# Nanobody mutations at the surface of a STAS domain-containing protein

The target is a STAS domain-containing protein from unclassified Acidobacteriota: MTNIGIKERRVEGVTILDADGQGRICLRFGASTVPLPKAVQSLLEEGQNHILLNLAGVTYIDADGLLELVSTWITLNENGGQIKVVHLTPKLRELMANTKVLTLFEVYENESQAVDSFGNCTFATAQ

The starting nanobody, numbered sequentially along its chain: QVQLVESGGGLVQPGRSLRLSCAASGYIPVILRMAWYRQAPGKQRELVASIDIFGTIDYADSVKGRFTISRDNGKNTVYLQMNSLKPEDTAVYYCNVNRNSYWGQGTQVTVSS

This is the structural model for those sequences.
């Protein structure tokens, strides 16, 4: 049985999704609450378009979880939103790299840096 | 911008074979799973076969031993070889990439004696 919980919080206009799976080897977002793509669709409808996914509590994701991550990225990318990742464990980083899912996400080691990245410093985001 | 195009459907007699193809055009950033679904009149769409990037293949019980899914590594193309067709296999067959992300328009397969 796989049970990954997601808790929502807000910091400086960024919606942070804290993912945590206890006693599990693999992750399926749908097993614990609302599937991540559906949850993100609801957040977009509420006007929350800057999403930070905190994976500190996740050591493994199965093929379905990887599909949910890709679907989530597509949903945000197509609707003017952004999703970024903070606290990627070494095992999960390797899995995401080997499947090329990692190429879709900016990954930060530090929540404060990740949150600041949505505000974008003027130099880094100048048109 | 992404289009999935199915081909190979048609009308055949029971016991015969068809080979369905699906080609993806446009850019799909990551392909994790390719699949075939079908929908018969008055029924819900059901998974027929899937293949993922780990090489895991899954079949509906009703088609095991008769249908084979495969993909072309050099092309974004997935195939369904359908042998020993039965009237119960009559349906519109849909190509799918990444579960809920991309769908084709469907190709009709009719098995009639």
């Amino acid at each position: 049985m796989t049970n990954i919980g997601i808790k929502e919080r807000r910091v400086e206009g960024v919606t942070i999704l804290d993912a945590d799976g206890q006693g599990r080897i693999c992750l399926r977002f749908g097993a614990s609450t609302v599937p991540l793509p559906k949850a993100v669709q609801s957040l977009l409808e509420e006007g929350q378009n800057h999403i930070l996914l905190n994976l500190a509590g996740v050591t493994y994701i199965d093929a379905d979880g990887l599909l949910e991550l890709v679907s989530t990225w597509i949903t945000l990318n197509e609707n003017g939103g952004q999703i970024k990742v903070v606290h990627l464990t070494p095992k999960l980083r390797e899995l995401m790299a080997n499947t090329k899912v990692l190429t879709l996400f900016e990954v930060y080691e530090n929540e404060s840096q990740a949150v600041d990245s949505f505000g974008n410093c003027t130099f880094a985001t100048a048109q | 911008q992404v289009q999935l195009v199915e081909s190979g459907g048609g009308l055949v007699q029971p016991g015969r074979s068809l080979r369905l193809s699906c080609a993806a055009s446009g850019y799909i950033p990551v392909i994790l799973r390719m699949a075939w679904y079908r929908q018969a009149p008055g029924k819900q769409r059901e998974l027929v076969a899937s293949i993922d990037i780990f090489g895991t293949i899954d079949y509906a019980d009703s088609v095991k031993g008769r249908f084979t899914i495969s993909r072309d590594n050099g092309k974004n193309t997935v195939y369904l070889q359908m042998n020993s067709l039965k009237p119960e296999d009559t349906a519109v067959y849909y190509c799918n990439v990444n579960r809920n992300s991309y769908w084709g328009q469907g190709t009709q397969v009719t098995v009639s004696s």

All structures and binding effects here are computational predictions, with no experimental measurements behind them.

## CDR3 and the edge of the CDR1–CDR2 patch

Do p.Arg99Phe and p.Ser101Thr together improve binding to the target?

No, they make predicted binding far worse. In the starting nanobody, Arg99 of CDR3 forms a salt bridge with target Asp64, and Ser101 makes a hydrogen bond to target Ser71. Phenylalanine removes the charge, while threonine adds a methyl group beside the hydroxyl. The mutant has no reliable modelled pose, and neither mutation can be blamed individually. The starting sequence remains the working design.

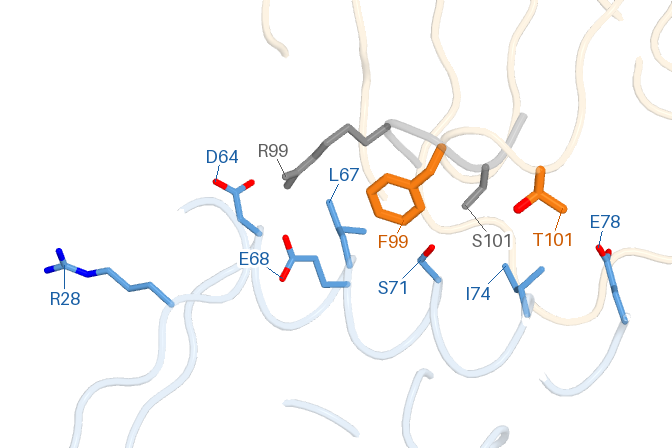
The p.Arg99Phe and p.Ser101Thr sites near target Asp64, Leu67, Ser71 and Ile74, with old side chains in gray, new ones in orange and target residues in blue. In every panel, a dashed line is a polar contact in that particular model; a bond that most other predictions lack is treated as absent in the text.

What does p.Arg99Gly do to binding?

It leaves predicted binding about the same, and is not kept. With no side chain, Gly99 gives up the salt bridge to target Asp64 and makes no consistent contact in its place. The nanobody's Tyr102 also loses its packing against target Ile74. The salt bridge therefore seems dispensable, perhaps because a charge pair has to compete with water, and its loss alone is unlikely to explain the previous mutant.

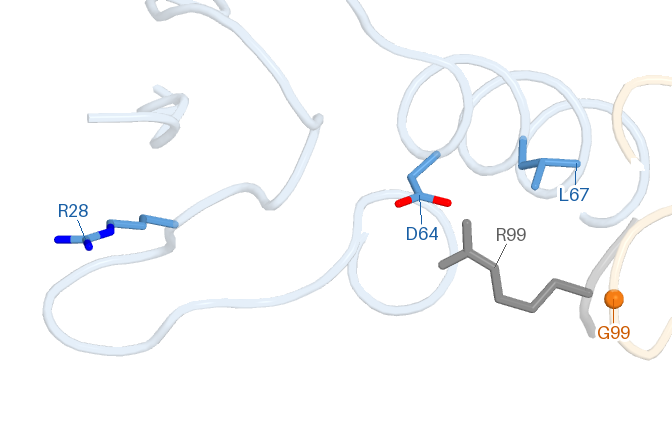
The p.Arg99Gly site beside target Arg28, Asp64 and Leu67.

How do p.Val30Gln and p.Phe54Trp affect complex formation?

Complex formation is predicted to be strongly disfavoured, so both are dropped. Val30 in CDR1 normally rests against target Val101 and Leu104, and Phe54 in CDR2 against target Ala63 and Thr99. Glutamine brings a polar amide to a hydrocarbon surface, and tryptophan needs more room than phenylalanine. Either could disturb the fit, but the mutant yields no dependable pose to examine.

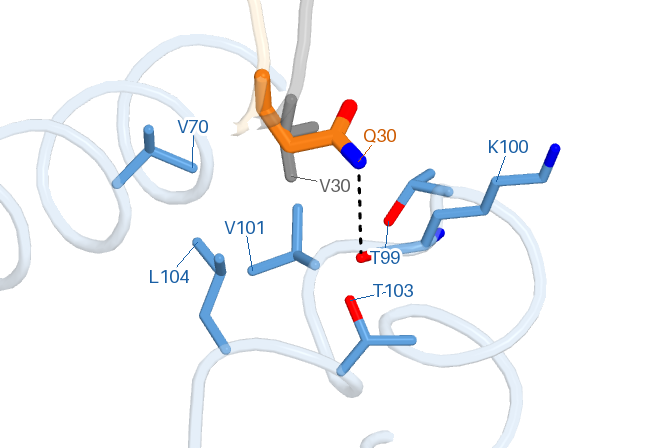
The p.Val30Gln site among target Val70, Thr99, Val101 and Leu104.

Could you say whether the nanobody attaches better after p.Ser101Ala?

No, it is predicted to attach about as before, and the working design keeps serine. Removing the hydroxyl removes the hydrogen bond to target Ser71, and the remaining methyl group only grazes target Ile74. Like the salt bridge, this polar contact appears to contribute little overall.

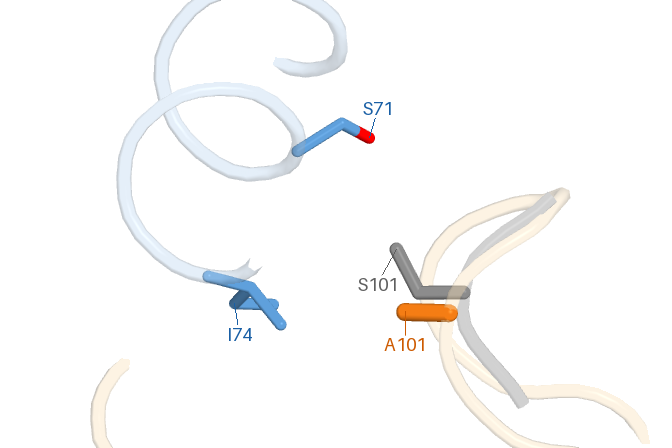
The p.Ser101Ala site facing target Ser71 and Ile74.

## Around target Ala63, Leu67 and Ser71

Do p.Arg33Leu and p.Asn98Asp improve binding?

No, the pair is roughly neutral in the prediction and is set aside. The nanobody's Arg33 and Asn98 both lie against target Leu67. Asp98, similar in shape to asparagine, keeps that contact, whereas the shorter Leu33 has no stable hold on the target.

Elsewhere, nanobody Pro29 gains target Ile74 and nanobody Asp52 gains target Ala63. Meanwhile nanobody Leu32 loses target Val70, and nanobody Tyr102 loses target Ile74. These gains and losses may simply offset one another.

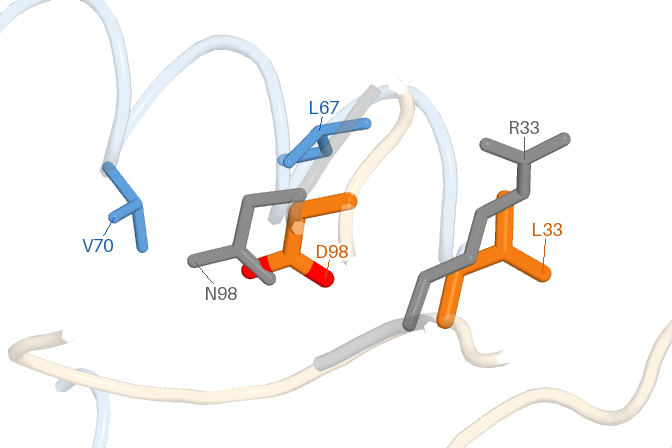
The p.Arg33Leu and p.Asn98Asp sites near target Leu67 and Val70.

What do p.Asp52Thr and p.Ser101Thr do to binding?

They impair predicted binding, and neither is carried forward. Asp52 in CDR2 originally just brushes target Ala63, while the nanobody's Ser101 hydrogen-bonds to target Ser71. With both threonines in place, no trustworthy pose emerges. Thr101 has now appeared in two weakened mutants, so its branching near the backbone may be awkward here. It is never tried alone, however, and losing the charge of Asp52 could also matter.

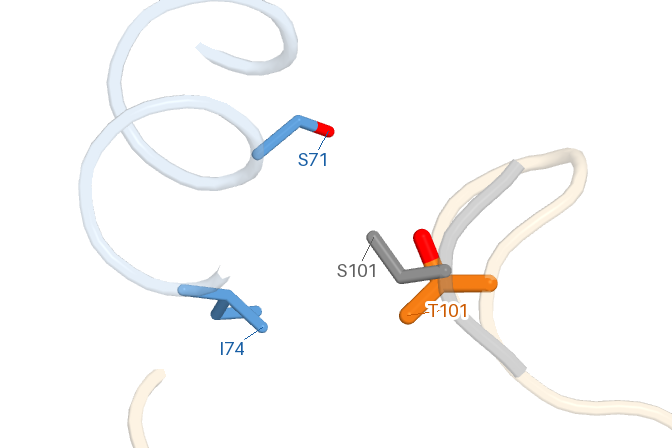
The p.Ser101Thr site next to target Ser71 and Ile74.

## The hydrophobic centre and its rim

What happens to complex formation with p.Ile53His and p.Phe54Arg?

It is predicted to be strongly disfavoured, and the working design stays as it is. Both original CDR2 residues pack against target Thr99, with Phe54 also reaching target Ala63. The mutations put a polar ring and a positive charge where two hydrophobic side chains sat. The cost of taking such groups out of water is a plausible reason, though the pose is too uncertain to confirm it and their separate effects are unknown.

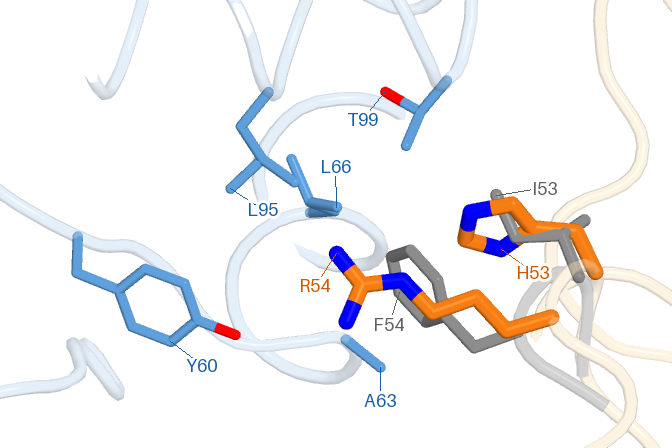
The p.Ile53His and p.Phe54Arg mutant laid onto the earlier design's pose, near target Tyr60, Ala63, Leu66, Leu95 and Thr99.

Does the nanobody attach better after p.Leu32Trp?

No, it is predicted to attach far less well, so tryptophan is discarded. Leu32 in CDR1 sits among target Leu66, Leu67, Val70 and Val101, a hydrophobic cluster on helical parts of the target. The mutant cannot be placed with confidence. Tryptophan is also hydrophobic, which suggests that its broad, rigid ring is too large for the space.

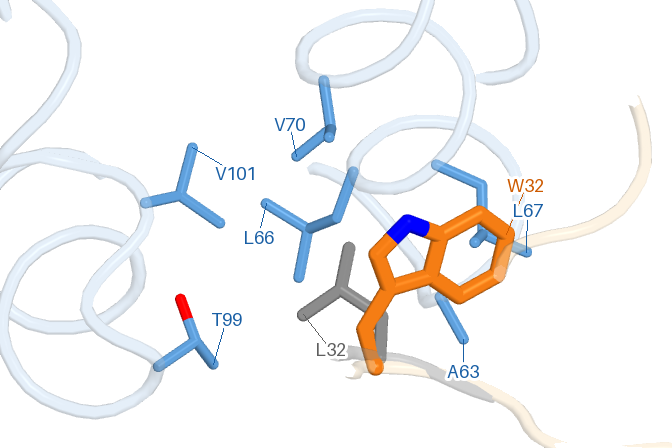
The p.Leu32Trp mutant laid onto the earlier design's pose, among target Leu66, Leu67, Val70 and Val101.

Does p.Leu32Ile improve binding?

Yes, predicted binding improves greatly, and this mutant becomes the working design. Ile32 keeps leucine's contacts with target Leu66, Leu67 and Val70, but exchanges target Val101 for Ala63. The nanobody's Pro29 now packs on target Ile74, which its Tyr102 leaves, and its Asp52 settles against target Ala63. The gain comes despite nanobody Arg99 moving close to the like charge of target Arg24.

Leucine and isoleucine are the same size, so shape is the likely explanation. Branching next to the backbone may seat CDR1 more snugly against the helix.

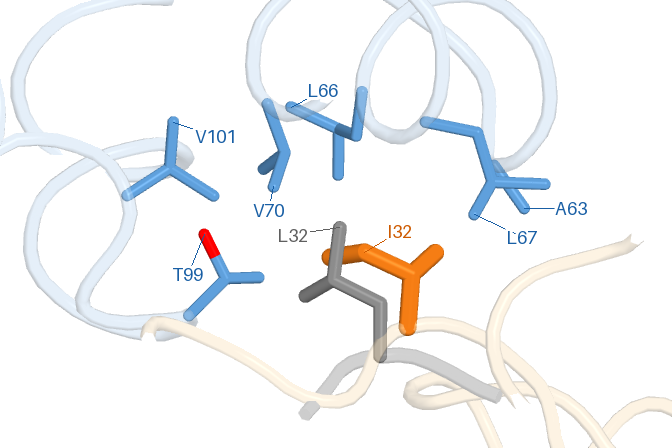
The p.Leu32Ile site surrounded by target Ala63, Leu66, Leu67, Val70 and Val101.

What does p.Tyr27Trp do to binding?

It leaves predicted binding essentially unchanged, and is not adopted on its own. Tyr27 in CDR1 has no lasting contact with the target, while the larger Trp27 reaches target Trp73. Aromatic rings can pack well together, but this added contact brings no clear benefit, possibly because it lies at the edge of the interface.

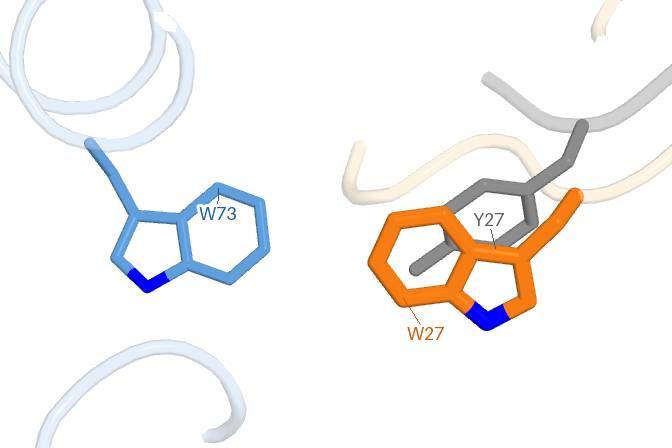
The p.Tyr27Trp site alongside target Trp73.

How does p.Phe54Val affect complex formation?

Complex formation is predicted to be strongly disfavoured, so phenylalanine stays. In the working design, the Phe54 ring spans target Ala63, Leu66, Leu95 and Thr99. Valine only skims Ala63 and Leu95. The nanobody's Arg33 also loses target Leu67, and neither a new contact between its Val30 and target Val70 nor the departure of its Arg99 from target Arg24 compensates. Hydrophobic character alone seems insufficient at position 54: the side chain apparently has to fill the site.

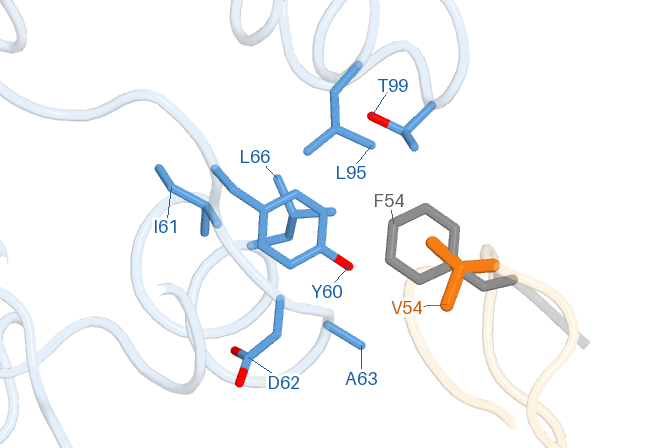
The p.Phe54Val site beside target Ala63, Leu66, Leu95 and Thr99.

Could you say whether the nanobody attaches better after p.Ile32Met?

No, it is predicted to attach much less well, and Ile32 is retained. Met32 touches target Leu66, Leu67, Val70 and Val101, as leucine did, and gives up Ala63. Nanobody Pro29 and Asp52 lose their packing on target Ile74 and Ala63, respectively.

There are gains too: nanobody Val30 meets target Val70, Tyr102 returns to target Ile74, and Ser101 again hydrogen-bonds to target Ser71. The interface thus drifts back toward its starting arrangement. Flexible, unbranched methionine probably cannot hold the seating that isoleucine provides.

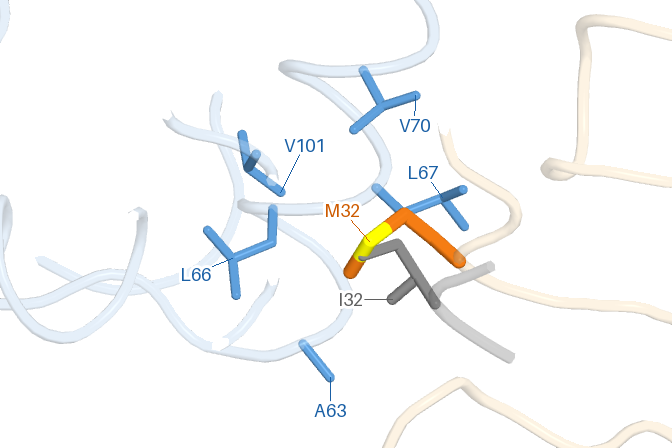
The p.Ile32Met site among target Ala63, Leu66, Leu67, Val70 and Val101.

## Along the target helix from Asp64 to Ile74

Do p.Tyr27Trp and p.Ser101Met together improve binding?

Yes, predicted binding improves, and both join Ile32 in the working design. The nanobody's Trp27 again lies against target Trp73. Its Ser101 had been making only faint contact with target Ser71, whereas the longer Met101 packs against it. Nanobody Arg33 also gains a salt bridge with target Asp64.

Since p.Tyr27Trp alone is neutral, the benefit probably comes from methionine or from the combination. A long, pliable side chain may cover helix surface that serine and alanine hardly reach.

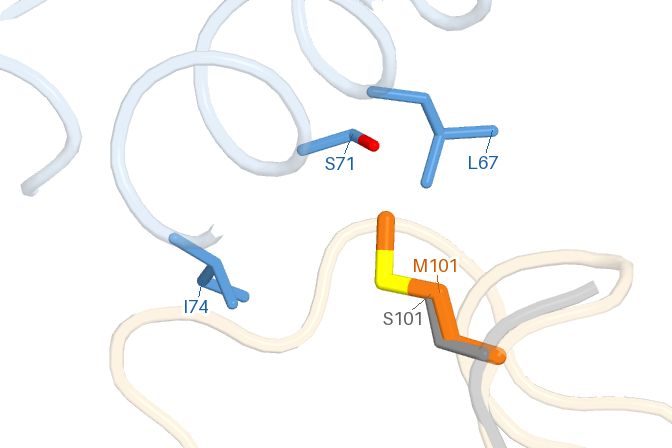
The p.Ser101Met site near target Leu67, Ser71 and Ile74.

What does p.Arg99Lys do to binding?

It leaves predicted binding much as it was, so arginine stays. The nanobody's Lys99 preserves the salt bridge with target Asp64, packs on target Leu67 and avoids arginine's close approach to target Arg24. These contacts look helpful and do not account for the lack of gain. Together with the glycine mutant, the result suggests that little depends on the charge at this position.

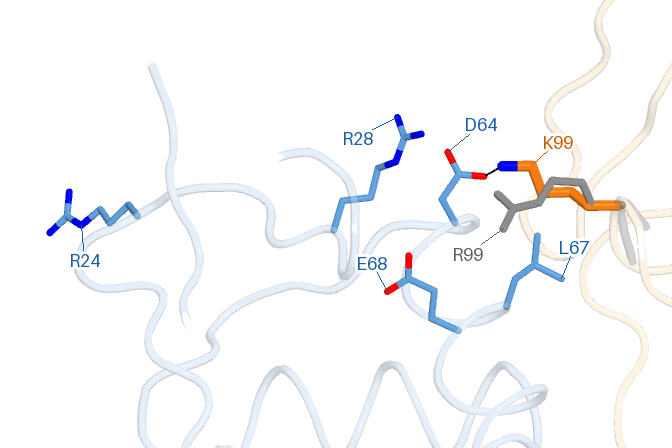
The p.Arg99Lys site near target Arg24, Arg28, Asp64 and Leu67.

How does p.Arg33Phe affect complex formation?

Complex formation is predicted to be favoured, and the mutation enters the working design. Arg33 in CDR1 had a salt bridge with target Asp64 and packed on target Leu67. Phe33 gives up the charge pair and lies against Ala63, Asp64 and Leu67 together. Nanobody Val30 also gains target Val70, and nanobody Arg99 is no longer close to target Arg24.

A broad ring appears to serve this surface better than a charge does. Shape probably matters too, since the smaller Leu33, tried earlier with Asp98, made no stable contact.

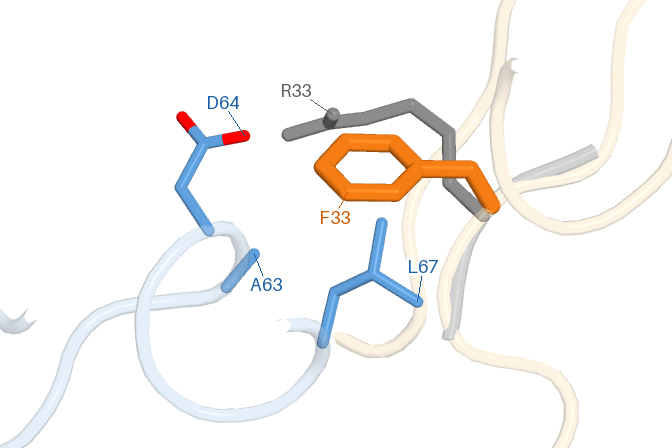
The p.Arg33Phe site against target Ala63, Asp64 and Leu67.

Does the nanobody attach better after p.Phe54Leu and p.Asn98Trp?

No, it is predicted to attach far less well, and both are left out. Beforehand, nanobody Phe54 covers target Ala63, Leu66, Leu95 and Thr99, and nanobody Asn98 rests on target Leu67. The mutant has no convincing pose. Leucine may underfill its site, as valine seems to, or tryptophan may crowd the space beside Leu67; this pair cannot distinguish the two.

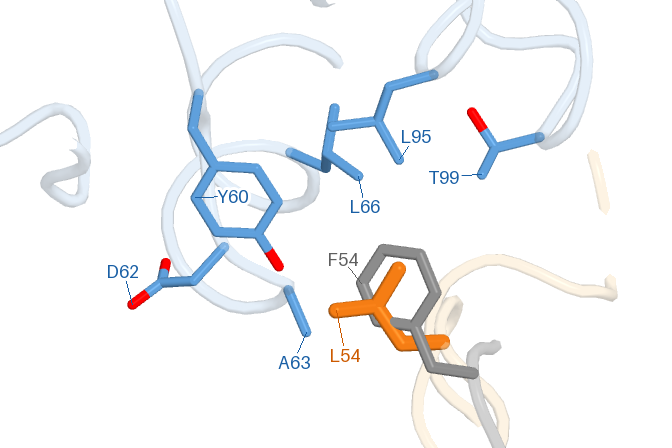
The p.Phe54Leu site near target Ala63, Leu66, Leu95 and Thr99.

## What the target wants from a binder

The best design carries p.Tyr27Trp, p.Leu32Ile, p.Arg33Phe and p.Ser101Met. It has a confidently modelled interface and is predicted to bind far better than the starting nanobody.

Its sequence is: QVQLVESGGGLVQPGRSLRLSCAASGWIPVIIFMAWYRQAPGKQRELVASIDIFGTIDYADSVKGRFTISRDNGKNTVYLQMNSLKPEDTAVYYCNVNRNMYWGQGTQVTVSS

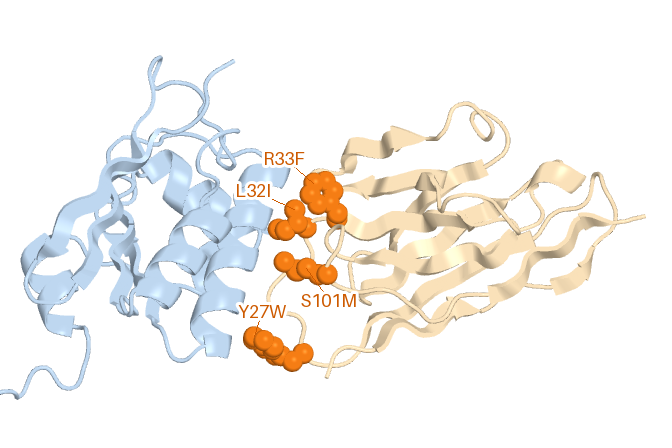
The whole final complex, with the target in pale blue, the nanobody in pale orange and the side chains that differ from the start as orange spheres.

The predictions favour closely fitted hydrophobic packing over the target's helices. Nanobody positions 32 and 54 are the clearest anchors. Position 32 prefers compact, branched isoleucine against target Ala63, Leu66, Leu67 and Val70. Position 54 does best with phenylalanine across target Ala63, Leu66, Leu95 and Thr99.

Around these anchors, the models favour an aromatic ring at nanobody position 33 over target Leu67, and methionine at position 101 along target Ser71 and Ile74, the latter tried only alongside Trp27. The nanobody's Pro29, Val30 and Ile53 extend the hydrophobic surface, though none is mutated alone. Position 99 tolerates glycine or lysine, and neither its salt bridge nor the starting hydrogen bond from Ser101 appears essential.

The predictions argue most clearly against tryptophan or methionine at position 32 and valine at position 54. Paired mutants also suggest caution with polar groups at positions 30, 53 and 54, tryptophan at 54 or 98, leucine at 54, phenylalanine at 99 and threonine at 52 or 101, although their individual effects remain unresolved.